Substitutions in a minibinder against a Shewanella phage tail protein

The target was a phage tail protein from Shewanella, or possibly one domain of it: MSTGYLHRALTQSLLAHLPATLHHQVESWMEPATLVLAPKDEGTGLRLAHFIYTSAIHMEDVPFALVDTASLFAQVGAWVMEHDSDRDMLSPEEQQIRIDTNKVDDNKIDIDIDVMLCEVMHLIPDTQGPVLMDNRRWRLDVPPLYVAESIQVVTELDTQTEAGYGK

The starting design was a 70-residue minibinder: DPDAPLTPEEVRRVARRLIAEALREFPTPEGRLVYAFRPLRAILWRARSPEVRDSISSSMKAARKAIKAE

Predicted structure:
Amino acid sequence: MSTGYLHRALTQSLLAHLPATLHHQVESWMEPATLVLAPKDEGTGLRLAHFIYTSAIHMEDVPFALVDTASLFAQVGAWVMEHDSDRDMLSPEEQQIRIDTNKVDDNKIDIDIDVMLCEVMHLIPDTQGPVLMDNRRWRLDVPPLYVAESIQVVTELDTQTEAGYGK
Amino acid sequence: DPDAPLTPEEVRRVARRLIAEALREFPTPEGRLVYAFRPLRAILWRARSPEVRDSISSSMKAARKAIKAE
């Protein structure tokens, strides 16, 4: 699975910063994506496009005693700065991380986050590859999050987001 | 007026309809949650009234509970 890897890694990063008892109160999914062609010869391969979508995150009944919300929001920002290096193609509005909070009671808060993510689709030459272009075969490059993703996302999140959500 | 803010009662009615539709039309809890949550979150992002916001919050909790119980 190659598309949506930033969404899954972001979700995994957030779960890692929450107590395990709160993990079942987190829902995340991908909103419908846009493919923006941006071909660039990179020598060893080709950047084909940007795959752009919103990662939507919903957290219910987050206890103030267990979660410092300012630190959680800072973690989202820091993660995006570190992992999504192609954000500058987004408009200033699209680059914003939108956060909504709703106080449930004196002890708990609901949190909703929208993060627009920009994944680069890289093609590398592969004679057995599924992508045909310029009378040659190519494959998508493997995302760097391969090992960590399969452990965290499968156990704690809606792992069928791309297949099950119909968008 | 299609642009008028929803009342708390209208939010609850929309939520009940979305839950029923999600359970009927989608086979997985994941698809059902997205179906119900997306419209409710869209209203939440625009809602200013504390009463409306509380209605959306409670409606999303009810949706999550109903969908996961299935």

The binder laid its second and third helices across an acidic site built mostly from strands. From helix 2, L33, V34 and F37 rested on the target patch formed by E27, W29 and H58, R41 reached target D112 and D114, and L44 and W45 lay by target D100. Helix 3 brought R53, K61, R64 and K68 up to further target carboxylates. All structures and effects on binding here are a model's predictions, presumably reasonable guesses, and none was measured.

1. The first mutant combined F37→S, R38→F and R64→N. F37 had rested on target E27, W29 and H58, while R38 paired with target E31, and R64 with target E27 and E60. Predicted binding was far weaker, and no reliable pose emerged. Losing an aromatic contact along with these salt bridges probably left too little to hold the helices on the target.

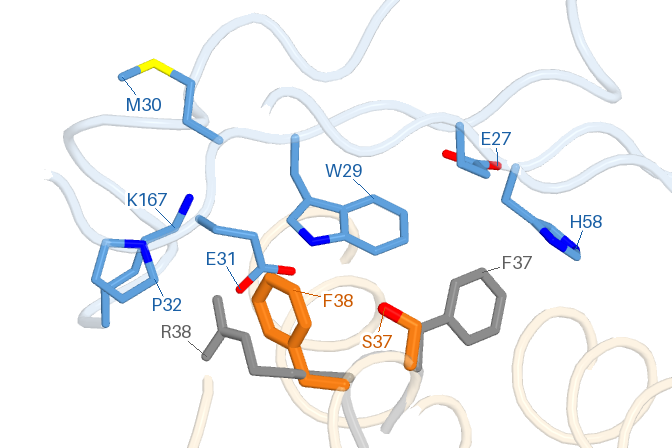
R38→F and F37→S near target E27, W29, E31 and H58, with old side chains gray, new ones orange and target residues blue. Dashes in these pictures mark polar contacts in a single prediction; the text follows the consensus of the predictions, so the two can differ.

2. L33→E, F37→A and R38→Y replaced a leucine lying against target E27, the ring on target W29 and H58, and the arginine paired with target E31. The mutant was predicted to bind much more weakly and could not be placed with confidence. Alanine cannot cover what a ring covers, and the new glutamate may have been repelled by target E27.

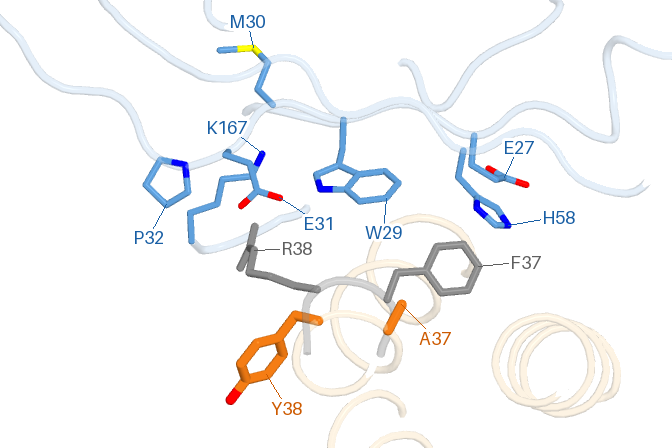
R38→Y and F37→A beside target E27, W29, E31 and H58.

3. Next came E30→H, W45→K and R53→Y. Binder E30 had no lasting contact, W45 spanned target R98 to D100, D112 and D114, and R53 formed a salt bridge with target D100. The set was predicted to destabilize the complex severely, leaving its arrangement uncertain. This end of the interface may have needed the broad ring, the charge pair or both.

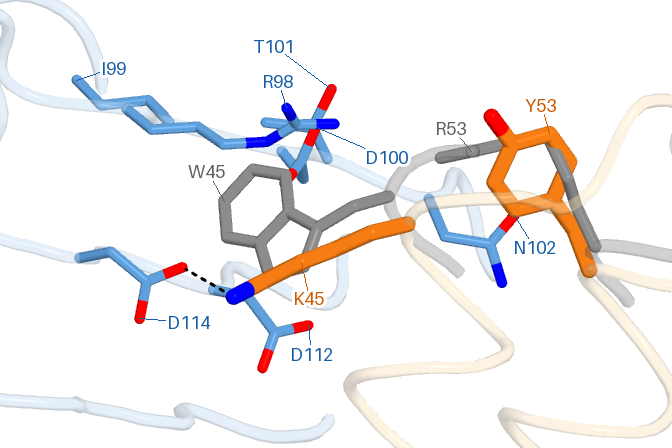
W45→K and R53→Y with target R98, D100, T101, D112 and D114.

4. L44→H, W45→F and S49→D were made together. L44 had leaned on target D100, W45 had hydrogen-bonded to target D114, and S49 lay in a loop with no steady contact. Predicted binding was stronger, and this became the best design so far. H44 hydrogen-bonded to target D100 and N102. F45 kept target R98 and D100, adding a backbone hydrogen bond to the latter, and D49 made no steady contact. Binder D54 and S57 also engaged target N102. This polar network plausibly outweighed the lost tryptophan contacts, though no substitution was tested alone.

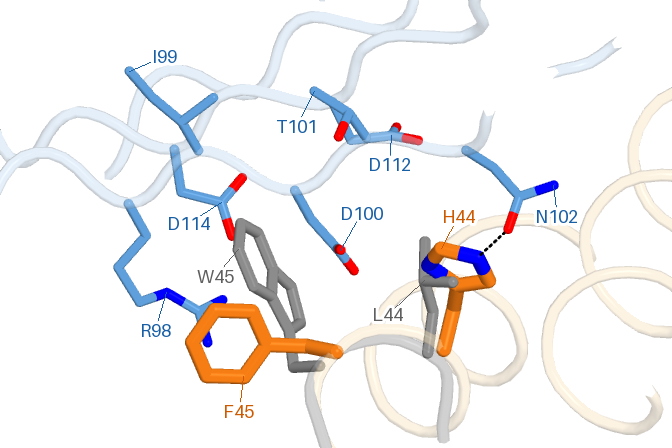
W45→F and L44→H among target R98, D100, N102 and D114.

5. On that new background, R41→M was paired with K61→F. R41 had lain on target W29, bridged target D112 and D114, and hydrogen-bonded to the backbone of target I57 and I113. K61 had paired with target D61 and D110. The pair was predicted to impair binding greatly, and no dependable pose remained. Hydrophobic side chains presumably left those carboxylates without partners.

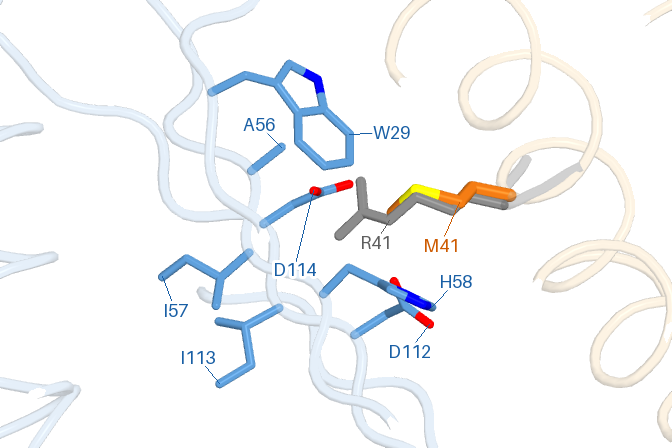
R41→M near target W29, I57, D112, I113 and D114.

6. M60→Q and K68→Q altered a methionine resting on target H58 and a lysine paired with target E27. Binding was predicted to be much weaker. Q60 only grazed target H58 and E60, and Q68 had no steady partner. Binder R38 also slipped from target E31 toward W29. The neutral amides apparently supplied neither the nonpolar packing nor the charge of the originals.

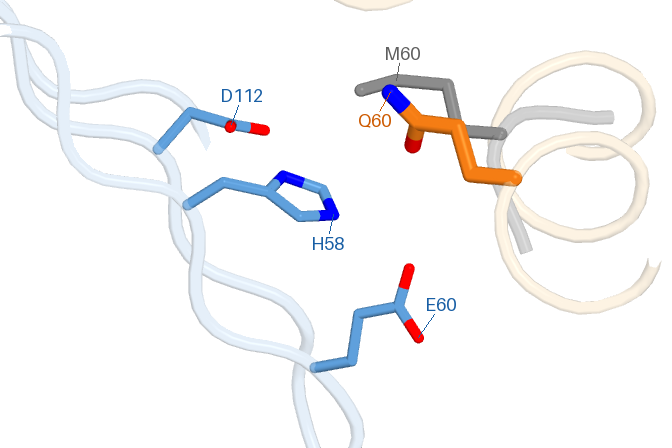
M60→Q beside target H58 and E60.

7. K61→R and R64→H changed the lysine bridging target D61 and D110, and the arginine that held target E27, E60 and the H24 backbone. These were predicted to diminish binding sharply. R61 kept its salt bridges and reached target V104, whereas H64 offered only packing and hydrogen bonds at target E27 and E60. A mostly neutral histidine may serve that acidic pair poorly.

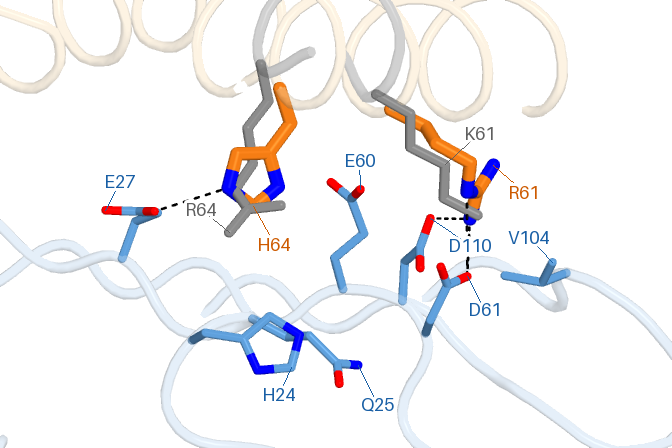
R64→H and K61→R with target H24, E27, E60, D61 and D110.

8. This mutant carried V34→I, at a contact with target W29, plus K61→R and R64→L at the same acidic stretch. It was predicted to bind more weakly, and the pose shifted. I34 lost its contact, R61 added a salt bridge to target E60, and L64 merely lay against target E27. Binder H44 and D54 let go of target N102. Lost polar contacts probably contributed, but it was unclear why the penalty was milder than in the previous mutant.

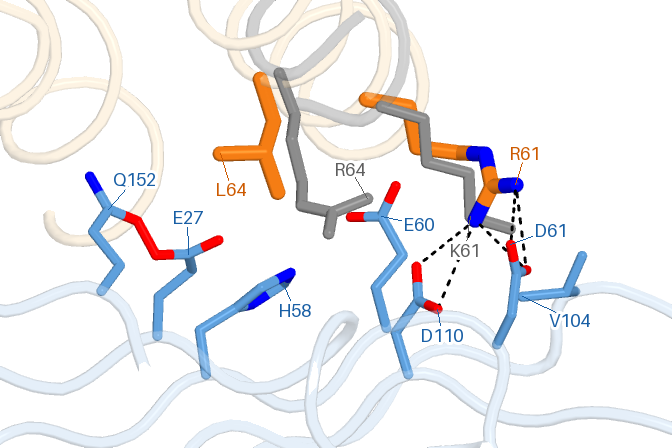
K61→R and R64→L near target E27, E60, D61 and D110.

9. V34→S, R41→F and K68→Y replaced the valine on target W29, the arginine at target D112 and D114, and the lysine at target E27. A large destabilization of the complex was predicted, with no trustworthy pose. Phenylalanine might pack against tryptophan, but it cannot reproduce arginine's charge or hydrogen bonds, a likely part of the loss.

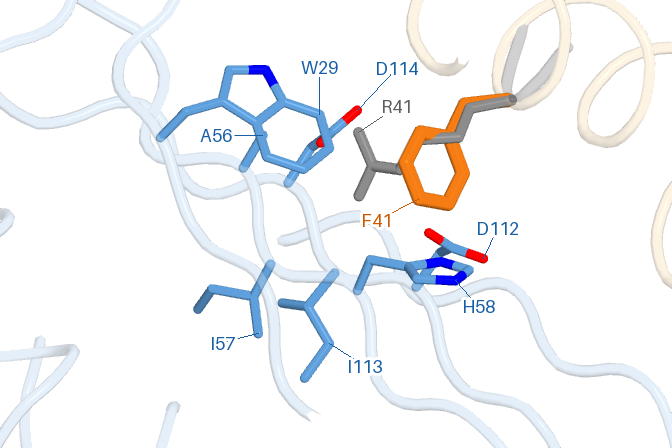
R41→F with target W29, I57, D112 and D114.

10. E30→Q and G31→D changed neighboring helix 2 residues, neither in steady contact with the target. The mutant was predicted to bind more tightly and was carried forward as the best design so far. Q30 hydrogen-bonded to the backbone of target S28, while binder D31 remained without a partner. An amide can donate a hydrogen bond where a carboxylate cannot, and replacing glycine may have steadied the helix. Either could have helped.

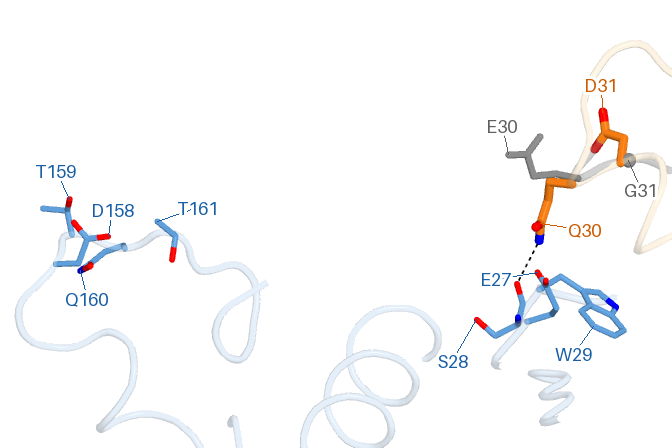
E30→Q and G31→D near target E27, S28 and W29.

11. The next substitutions were F45→Q, D54→Y and R64→E. F45 had covered target R98 and D100, D54 had hydrogen-bonded to target N102, and R64 had bridged target E27 and E60. Predicted binding fell steeply, and the binder's position became uncertain. Reversing a charge between glutamates was probably repulsive, on top of any cost from the other changes.

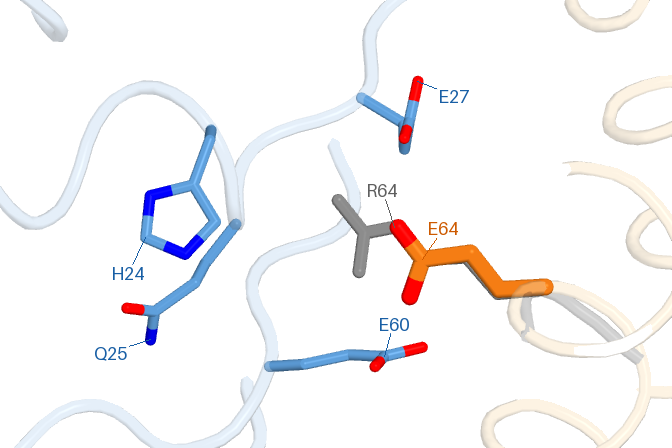
R64→E beside target H24, E27 and E60.

12. F37→W and K61→Y replaced the ring on target W29 and H58 and the lysine at target D61 and D110. They were predicted to impair binding substantially. W37 kept the old contacts and added target E27, but Y61 only packed against target E60. The missing salt bridges offered the simplest explanation, although the larger ring could also have fitted badly.

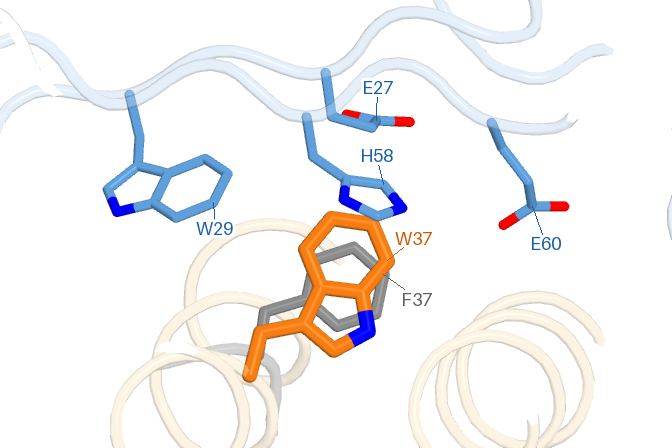
F37→W against target E27, W29 and H58.

13. H44→L restored the original leucine, accompanied by S58→A and A66→V. H44 had hydrogen-bonded to target D100 and N102, and the other positions had no steady contacts. Predicted binding was weaker. L44 simply rested on target D100, F45 lost its backbone hydrogen bond, and A58 and V66 found no partners. This agreed with mutant 4 in suggesting that histidine suited this polar spot, without isolating its effect.

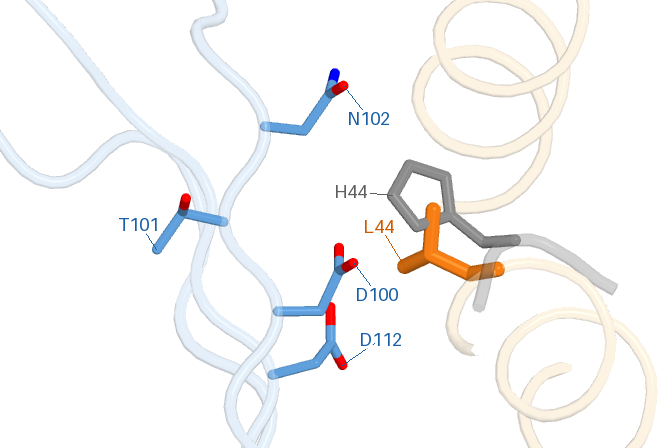
H44→L next to target D100 and N102.

14. R41→N and R53→G exchanged the arginine at target D112 and D114 and the one holding target D100 and the T101 backbone. The complex was predicted to be far less stable, and no convincing pose was found. Asparagine was presumably too short and lacked the charge, while glycine removed a side chain and may have loosened helix 3.

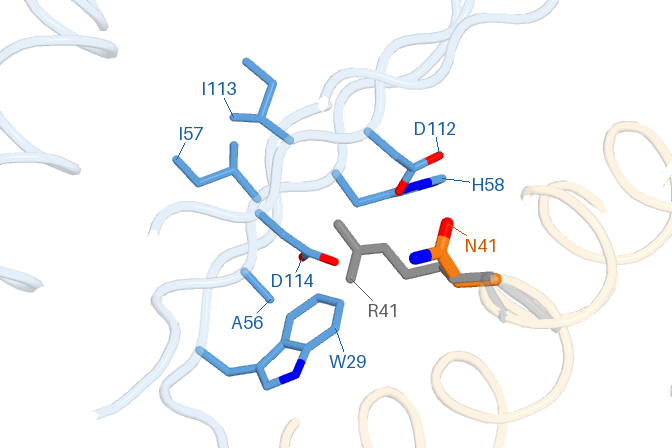
R41→N near target W29, I57, D112 and D114.

15. R41→K, F45→L and D54→Y acted on contacts with target D112 and D114, R98 and D100, and N102, respectively. The combination was predicted to diminish binding greatly. K41 kept a salt bridge to target D114 but lost the backbone hydrogen bonds. L45 still packed on target R98 and D100, while Y54 only brushed target N102, which binder H44 and S57 also released. Both polar networks had frayed, and either might account for the drop.

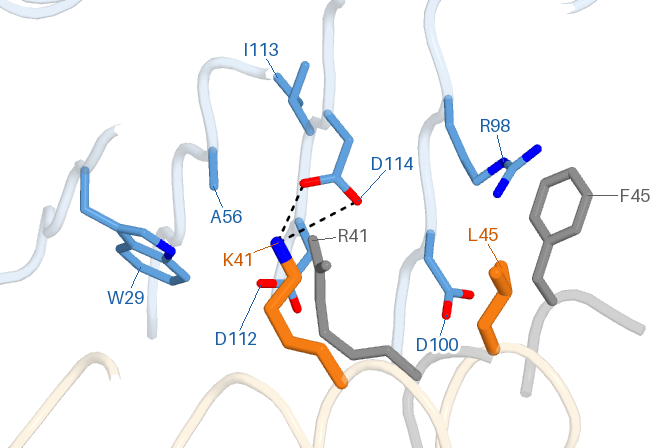
R41→K and F45→L with target W29, R98, D100, D112 and D114.

16. F37→W, R41→K and D54→I replaced the ring on target W29 and H58, the arginine at target D112 and D114, and the aspartate at target N102. Much weaker binding was predicted. W37 added target E27, and K41 retained both salt bridges but neither backbone hydrogen bond. I54 hardly reached target N102, H44 lost it, and binder M60 left target H58. Positive charge at position 41 seemed insufficient, though the accompanying substitutions clouded that inference.

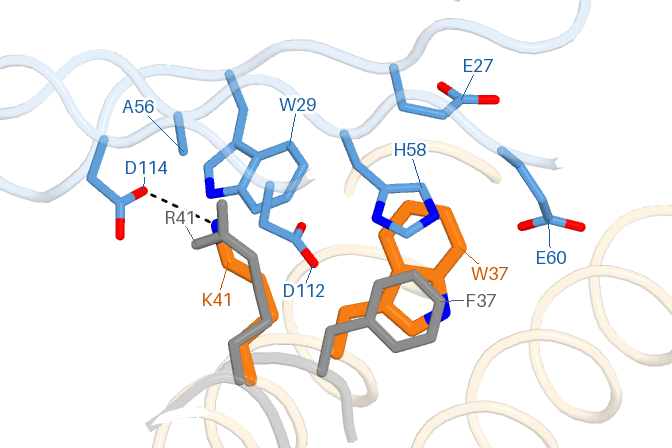
R41→K and F37→W near target W29, H58, D112 and D114.

The best design overall was mutant 10, carrying E30→Q, G31→D, L44→H, W45→F and S49→D. It had a confidently modelled interface and was predicted to bind far more tightly than the start.

Its sequence was: DPDAPLTPEEVRRVARRLIAEALREFPTPQDRLVYAFRPLRAIHFRARDPEVRDSISSSMKAARKAIKAE

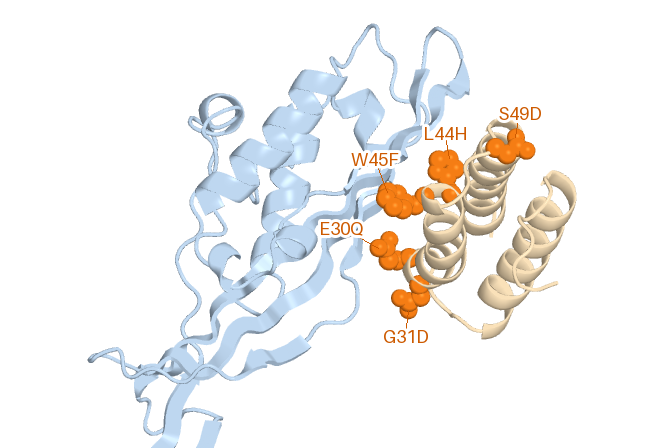
The final complex, with the target pale blue, the binder pale orange and side chains that differ from the start as orange spheres.

The predictions favored a binder that met this acidic surface with long, positive side chains. Arginine at 41 served target D112, D114 and the nearby backbone, while R38, R53, K61, R64 and K68 paired with the surrounding target carboxylates. Nonpolar contact came from F37 and M60 at target H58, F37 and V34 at target W29, and F45 at target R98 and D100. Hydrogen-bonding residues were preferred at the edges: H44, D54 and S57 around target N102, and Q30 at the target S28 backbone.

Because substitutions always came in groups, these preferences remained inferences. The predictions argued against neutralizing or reversing the basic residues, trading R41 even for lysine, shrinking or enlarging F37, giving up the ring at 45, or putting bulky hydrophobic side chains at 54.